Designing a nanobody against a DUF982 protein

The nanobody covers a surface built from helices and neighbouring loops, where hydrophobic side chains lie among charged ones. That surface belongs to a DUF982 domain-containing protein from Rhodobacterales.

Target sequence: MSIVSRTDAMVECALELLLHDAGPKMDVVKILVNRWPEATGLQLMVALIGAANAIEQVYAVGSPARLDADRAIRRAVLLSLDLYALESRGISPARGRDLLAFWGEEASEAGSDSP

Starting nanobody: QVQLVESGGGLVQAGGSLRLSCAASGRTFSIRSMAWFRQAPGKEREFVAAVNVLGDTDYADSVKGRFTISRDNAKNTVFLQMNSLKPEDTAVYYCAALRGFLDSTDESDYGYWGQGTQVTVSS

Modelled complex:
Amino acid sequence: MSIVSRTDAMVECALELLLHDAGPKMDVVKILVNRWPEATGLQLMVALIGAANAIEQVYAVGSPARLDADRAIRRAVLLSLDLYALESRGISPARGRDLLAFWGEEASEAGSDSP
Amino acid sequence: QVQLVESGGGLVQAGGSLRLSCAASGRTFSIRSMAWFRQAPGKEREFVAAVNVLGDTDYADSVKGRFTISRDNAKNTVFLQMNSLKPEDTAVYYCAALRGFLDSTDESDYGYWGQGTQVTVSS
């Protein structure tokens, strides 16, 4: 068994970002997908939820760290909706690189609109 | 073609209030995350506030406690209530939107932009 797996590294990265770069403005998801573009949506969800859970095990309710954990869980909810959108397009499993392409997509419907 | 249309800008004295509105118009489709950015003359455009479909909000430190973003989920409309305005808030305010559910403070992630509305705060 590996002492450190990709998922464990992603959880530690998310945890550090939530605690030390802490601010609701930190886009922890974008940092994770840029570093691990091959990670699946499930691995990304585990990283966010795992980091939030680690904070919850250590910090008291009402502390600033618990607010960051709560925000990470809500970001995991939003991420799941973007992953669902990708899988509805036939991209399964959706990966970090697919999310990057999705978010950078030109704002068009039916492929005919231009900004 | 989707257009974001800002309204509510104008001239106001320091300490005053303004309410900006931004609505998507044109072809209908879901716009899930919306934000306000602003640009003062000679400065880079900066993040002001964002709101996602869950109602989570985020604010630049310079406006926290004075500005409130809100949205009408049924109409794809976002509002920016600006209270206790200061001359430093003088800028063109831009509405921006993403296609995805995850909001961002990074302007490069926003694919839809309004034309901007001028806010001028006199002392």

Numbering runs sequentially along each chain, without an antibody scheme, and residues belong to the binder unless assigned to the target. Every structure and binding outcome here is computed, and none is measured.

At the start, the binder's CDR2 loop meets target R74, V77 and L78, while CDR3 sets F101 and L102 against hydrophobic residues around target D82. Each round mutates the running best, and only improvements are carried forward.

Round 1. Following D103W, the target is predicted to be bound worse than by the starting design. D103 makes a salt bridge and a backbone hydrogen bond with target R75, whereas the variant cannot be placed reliably. Losing the charge, adding bulk, or both may be responsible.

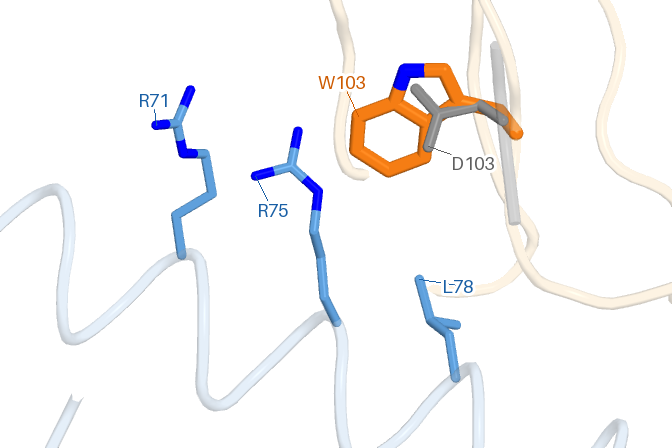
D103W beside target R71, R75 and L78, with the old side chain gray, the new one orange and target residues blue. These views use one predicted model apiece and draw its polar contacts as dashes; the discussion ignores those that don't recur across predictions.

Round 2. Engineered into the running best, L54V, S104E and Y112R loosen predicted binding. Beforehand, L54 rests against target V77 and L78, Y112 meets target A107, and S104 has no steady partner. The variant's placement is uncertain, so the contacts cannot single out a cause.

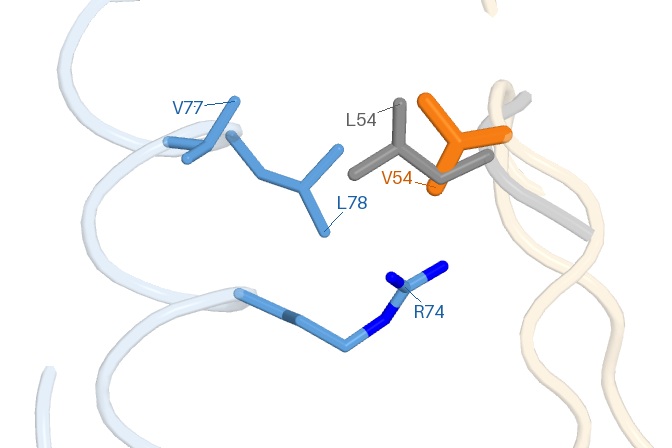
L54V, overlaid on the earlier pose, with target R74, V77 and L78.

Round 3. What N52F, R99K and D109Q do to modelled binding is reduce it. In the running best, N52 lies against target L78, R99 grazes target residues 105 to 107, and D109 pairs with target K30. No dependable arrangement emerges for the variant, leaving each mutation's share unknown.

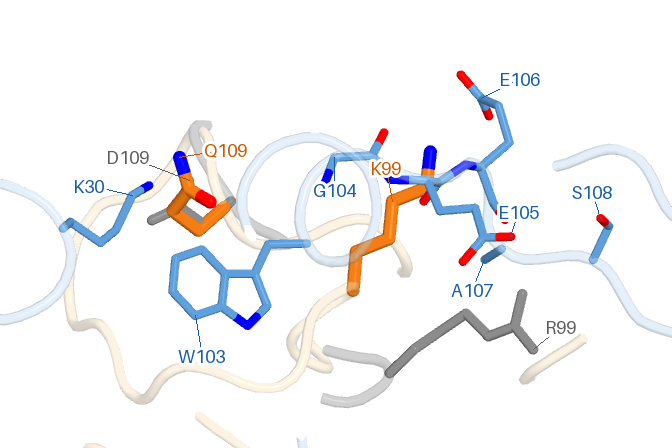
R99K and D109Q, overlaid on the earlier pose, with target K30 and W103 through S108.

Round 4. The G55L form is predicted to grip the target about as tightly as the running best. Neither residue makes lasting contact from this CDR2 position, which may explain the indifference, although the binder shifts and T105 leaves target K25. The mutation is not kept.

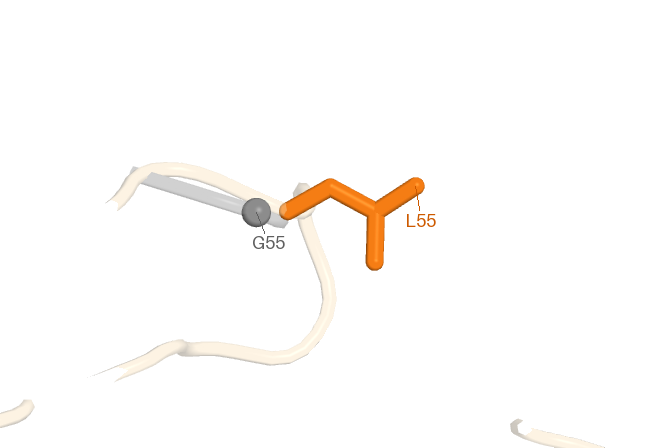
G55L, with no target residue near enough to draw.

Round 5. In the S108K variant, the computed interaction is greatly strengthened, making it the running best. The CDR3 serine has no steady contact, and lysine only brushes target W103 and G104. The binder shifts, however: framework F47 reaches target M26, and D56 gains a salt bridge with target R71. These gains appear to outweigh lost CDR3 contacts, including L102 against target L78, so the benefit is probably indirect.

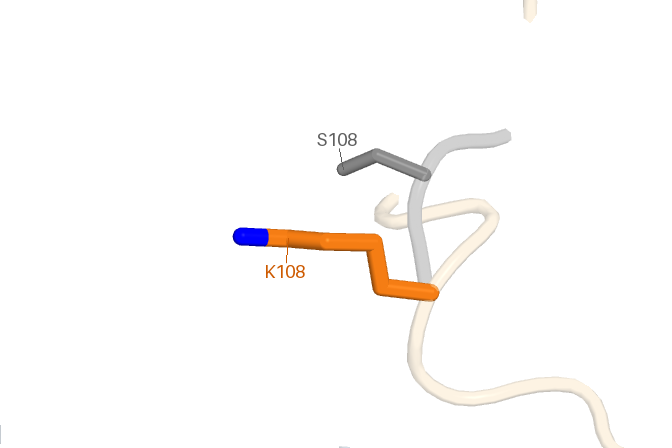
S108K, with no target residue within drawing range.

Round 6. Following L98T and T105V, the target is expected to be bound less well. T105, now hydrogen-bonded to target D27, gives way to a valine that lacks its hydroxyl and meets target P24. Position 98 gains only a glancing contact with target W103. The binder moves and gives up the F47 and D56 contacts gained in round 5, a plausible source of the loss.

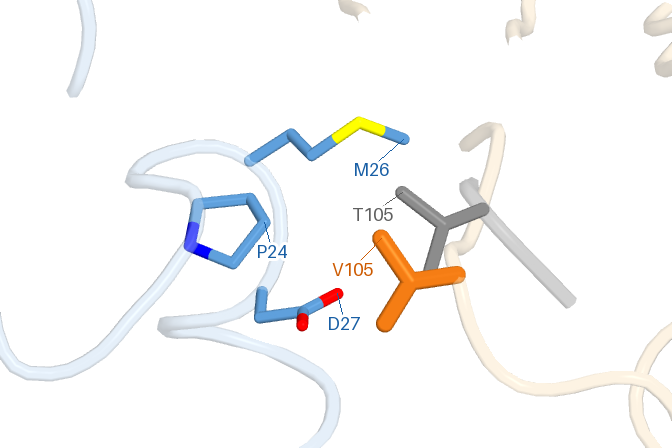
T105V with target P24, M26 and D27.

Round 7. Introduced together, I31R, F101Y and T105V tighten predicted binding and are carried forward. Y101 retains phenylalanine's contacts with target L78 and L81 and its backbone hydrogen bond to target D82. Position 31 in CDR1 still lacks a steady partner, and V105 keeps target M26 while losing the bonds to target D27. These contacts do not explain the gain.

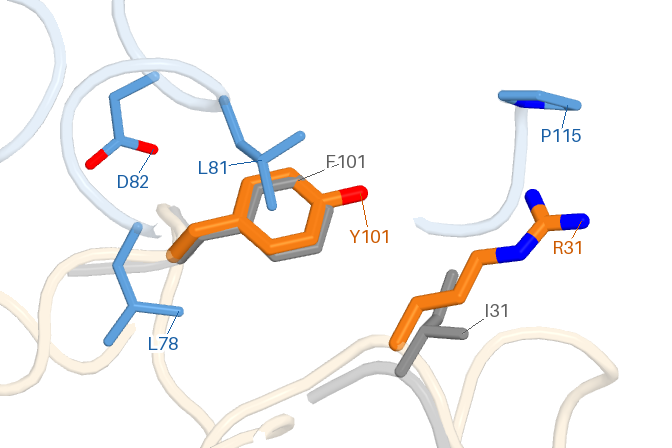
F101Y and I31R with target L78, L81, D82 and P115.

Round 8. The effect of D58E, D103E and G111L on modelled binding is to reduce it sharply. Each aspartate bridges both target R71 and R75, whereas E58 pairs only with the former and E103 only with the latter. Position 111 stays peripheral, and R99 loses hydrogen bonds to the target backbone. Charge is conserved, so side-chain length may matter here, though G111L could also contribute.

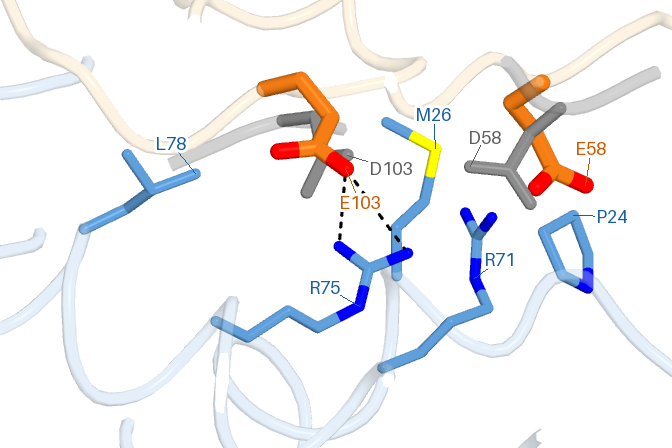
D103E and D58E with target M26, R71 and R75.

Round 9. The form carrying D56Q and Y101F is predicted to grip far less tightly. Neutral Q56 still touches target R74 but loses the salt bridges to target R71 and R74, while D58 loses its bridge to target R75. F101 keeps hold of target L81 and D82. The missing charge is the likelier cause, although it is not tested alone.

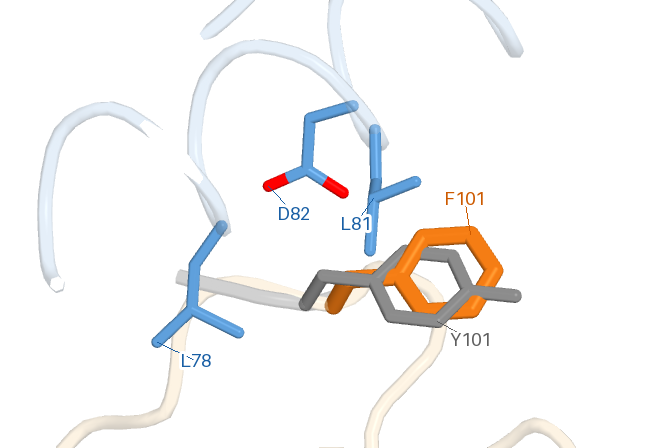
Y101F with target L78, L81 and D82.

Round 10. With T28R and R99D, the computed interaction is greatly weakened. R99 hydrogen-bonds to the backbone of target W103 and E105 and lies along target E105 and E106. D99 instead bonds only to the backbone of target A107, while position 28 remains marginal. A short acid probably suits this acidic loop poorly.

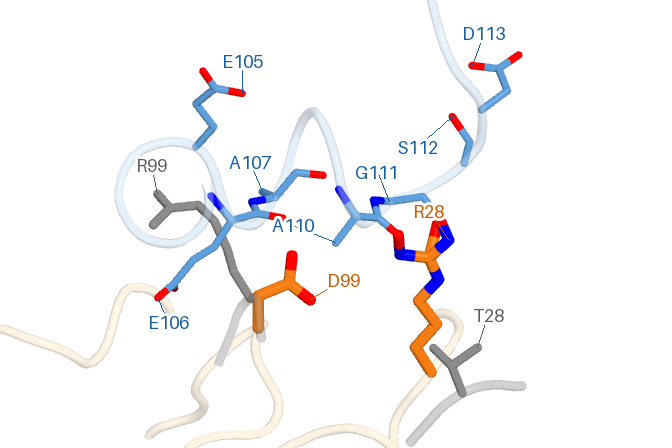
R99D and T28R with target E105, E106, A107, G111 and D113.

Round 11. Following L98T and D109G, the target is predicted to be bound better, and this variant becomes the running best. Glycine gives up the salt bridge to target K30, and position 98 has no steady contact either way. Elsewhere, R99 lets go of target E105 and E106, but F47 regains target M26, L54 meets target V77, and S104 hydrogen-bonds to target D27. Glycine's flexibility may let CDR3 settle differently, but neither mutation is isolated.

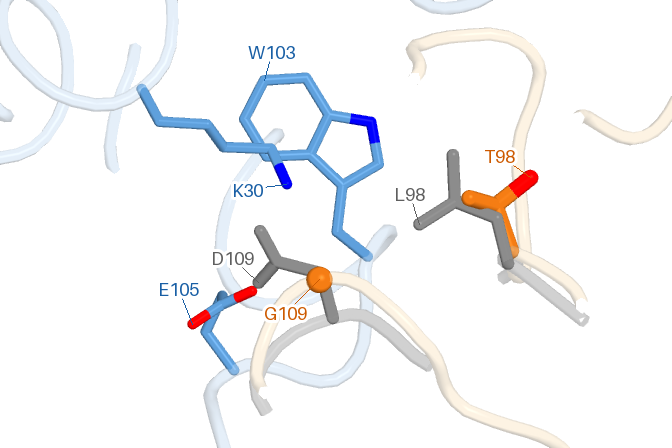
D109G and L98T with target K30, W103 and E105.

Round 12. Built into the running best, N52P loosens modelled binding. Proline still touches target L78, but L54 and T57 lose backbone hydrogen bonds to target R74 and R71, respectively. Its rigid ring probably distorts CDR2.

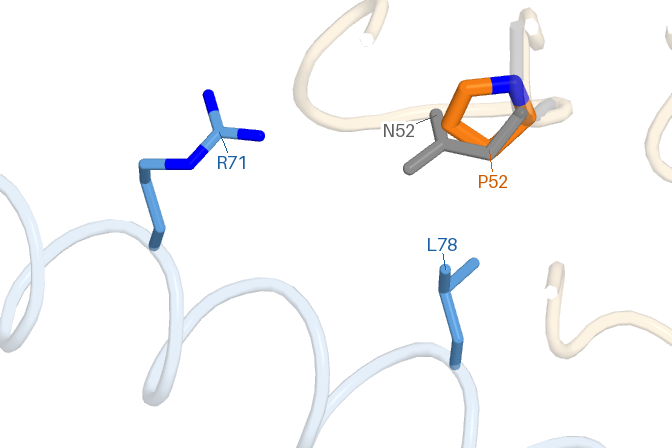
N52P with target R71 and L78.

Round 13. What D106N does to predicted binding is essentially nothing, so it is not kept. Asparagine removes a like charge near target D27, which it only skims, and V105 gains contact there. The repulsion apparently costs little.

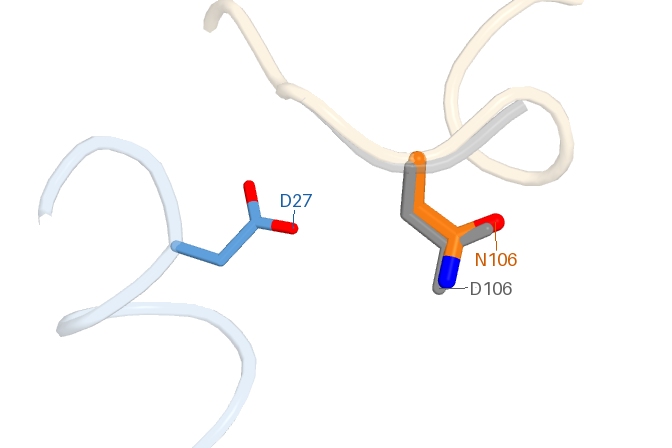
D106N with target D27.

Round 14. The L54D form is expected to grip less tightly. Leucine covers target R74, V77 and L78, whereas aspartate touches only the arginine, loses the backbone hydrogen bond to it and forms no salt bridge. This spot seems to favor hydrophobic coverage despite the nearby positive charge.

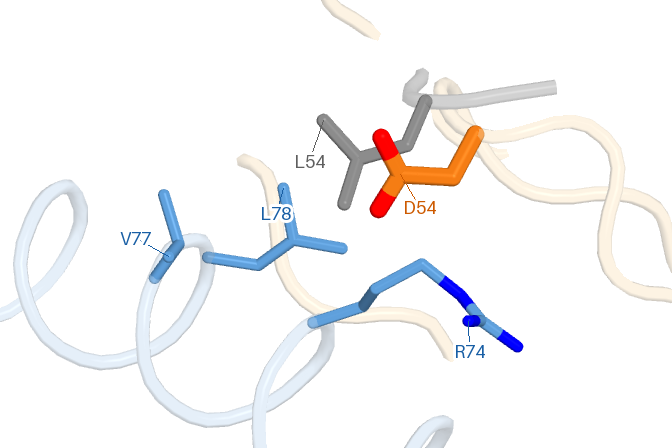
L54D with target R74, V77 and L78.

Round 15. With D56S, R99Y and S104V, the modelled interaction is much weaker. S56 loses the salt bridges to target R71 and R74, V104 loses the hydrogen bond to target D27, and the binder shifts. Y99 preserves contact with target W103 and G104, so the lost polar interactions are the likelier explanation.

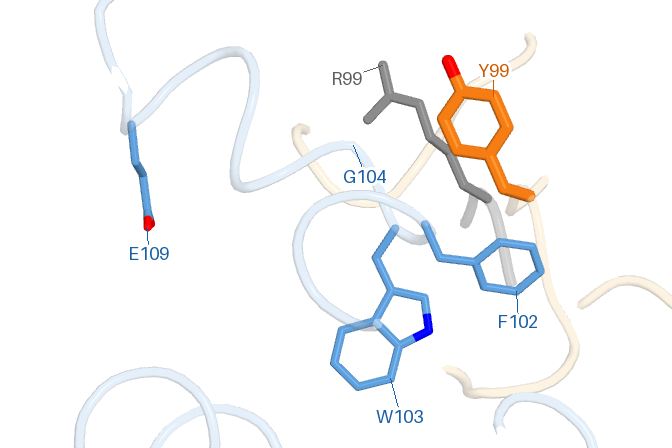
R99Y with target F102, W103, G104 and E109.

Round 16. Following G100P, Y101L and S104V, the target is predicted to be bound far worse. In the running best, G100 skirts target D82, Y101 covers target L78, L81 and D82, and S104 bonds to target D27. The variant has no trustworthy placement. A stiffer backbone, the missing ring and the lost serine hydroxyl could each contribute.

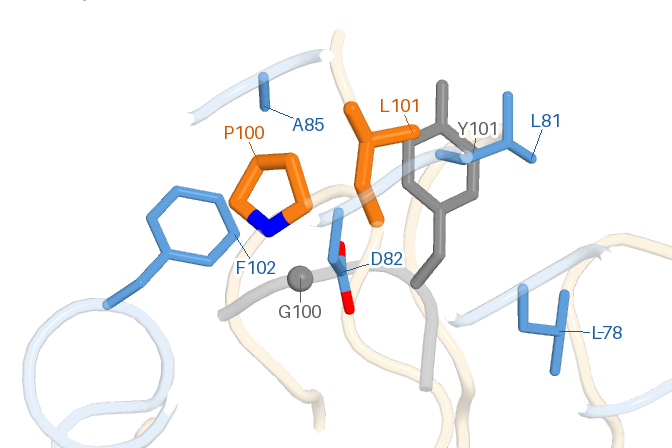
Y101L and G100P, overlaid on the earlier pose, with target L78, L81, D82 and F102.

Round 17. Engineered into the running best, L102R loosens predicted binding. Leucine nestles against target V29, K30 and W103. Arginine keeps the tryptophan contact and the backbone hydrogen bond to target D82, and adds salt bridges to target D27 and E105. These apparently fail to repay the lost hydrophobic fit.

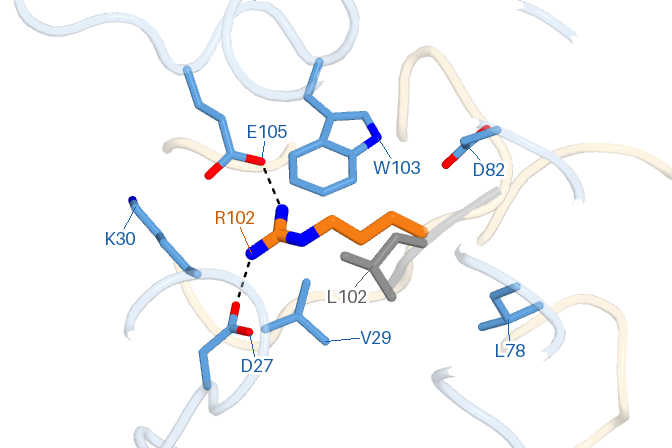
L102R with target D27, V29, K30, D82, W103 and E105.

The best design overall comes from round 11. It carries I31R, L98T, F101Y, T105V, S108K and D109G, has a confidently modelled interface, and is predicted to bind far better than the start.

Final sequence: QVQLVESGGGLVQAGGSLRLSCAASGRTFSRRSMAWFRQAPGKEREFVAAVNVLGDTDYADSVKGRFTISRDNAKNTVFLQMNSLKPEDTAVYYCAATRGYLDSVDEKGYGYWGQGTQVTVSS

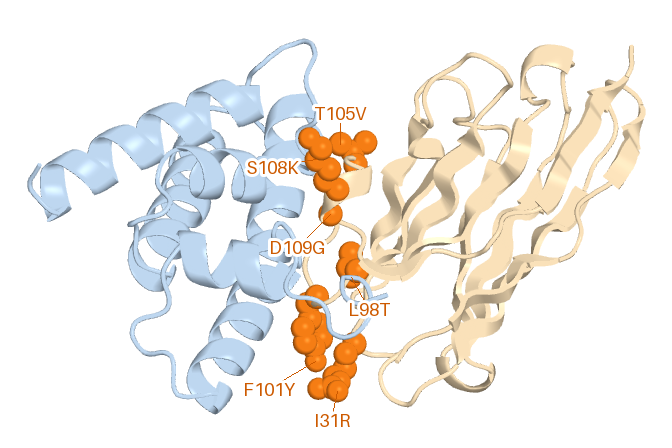
The final complex, with the target pale blue, the binder pale orange and side chains that differ from the start as orange spheres.

Against this target, the predictions favor aspartates at binder positions 56, 58 and 103, facing target R71, R74 and R75. They also favor hydrophobic coverage: leucine at 54 over target V77 and L78, an aromatic ring at 101 over target L78 and L81, and leucine at 102 against target V29 and W103. Backbone hydrogen bonds tie positions 101 and 102 to target D82. Around this core, F47 meets target M26, S104 bonds to target D27, and R99 lies along target W103 and G104. Lysine at 108 is favored despite little direct contact.

The predictions disfavor lengthening or neutralizing the central aspartates, charging the interface leucines, placing an acid at 99, and putting proline at 52 or 100. These lessons are firmest where a mutation is tested alone, as at 52, 54, 102, 103 and 108, and remain tentative where several change together.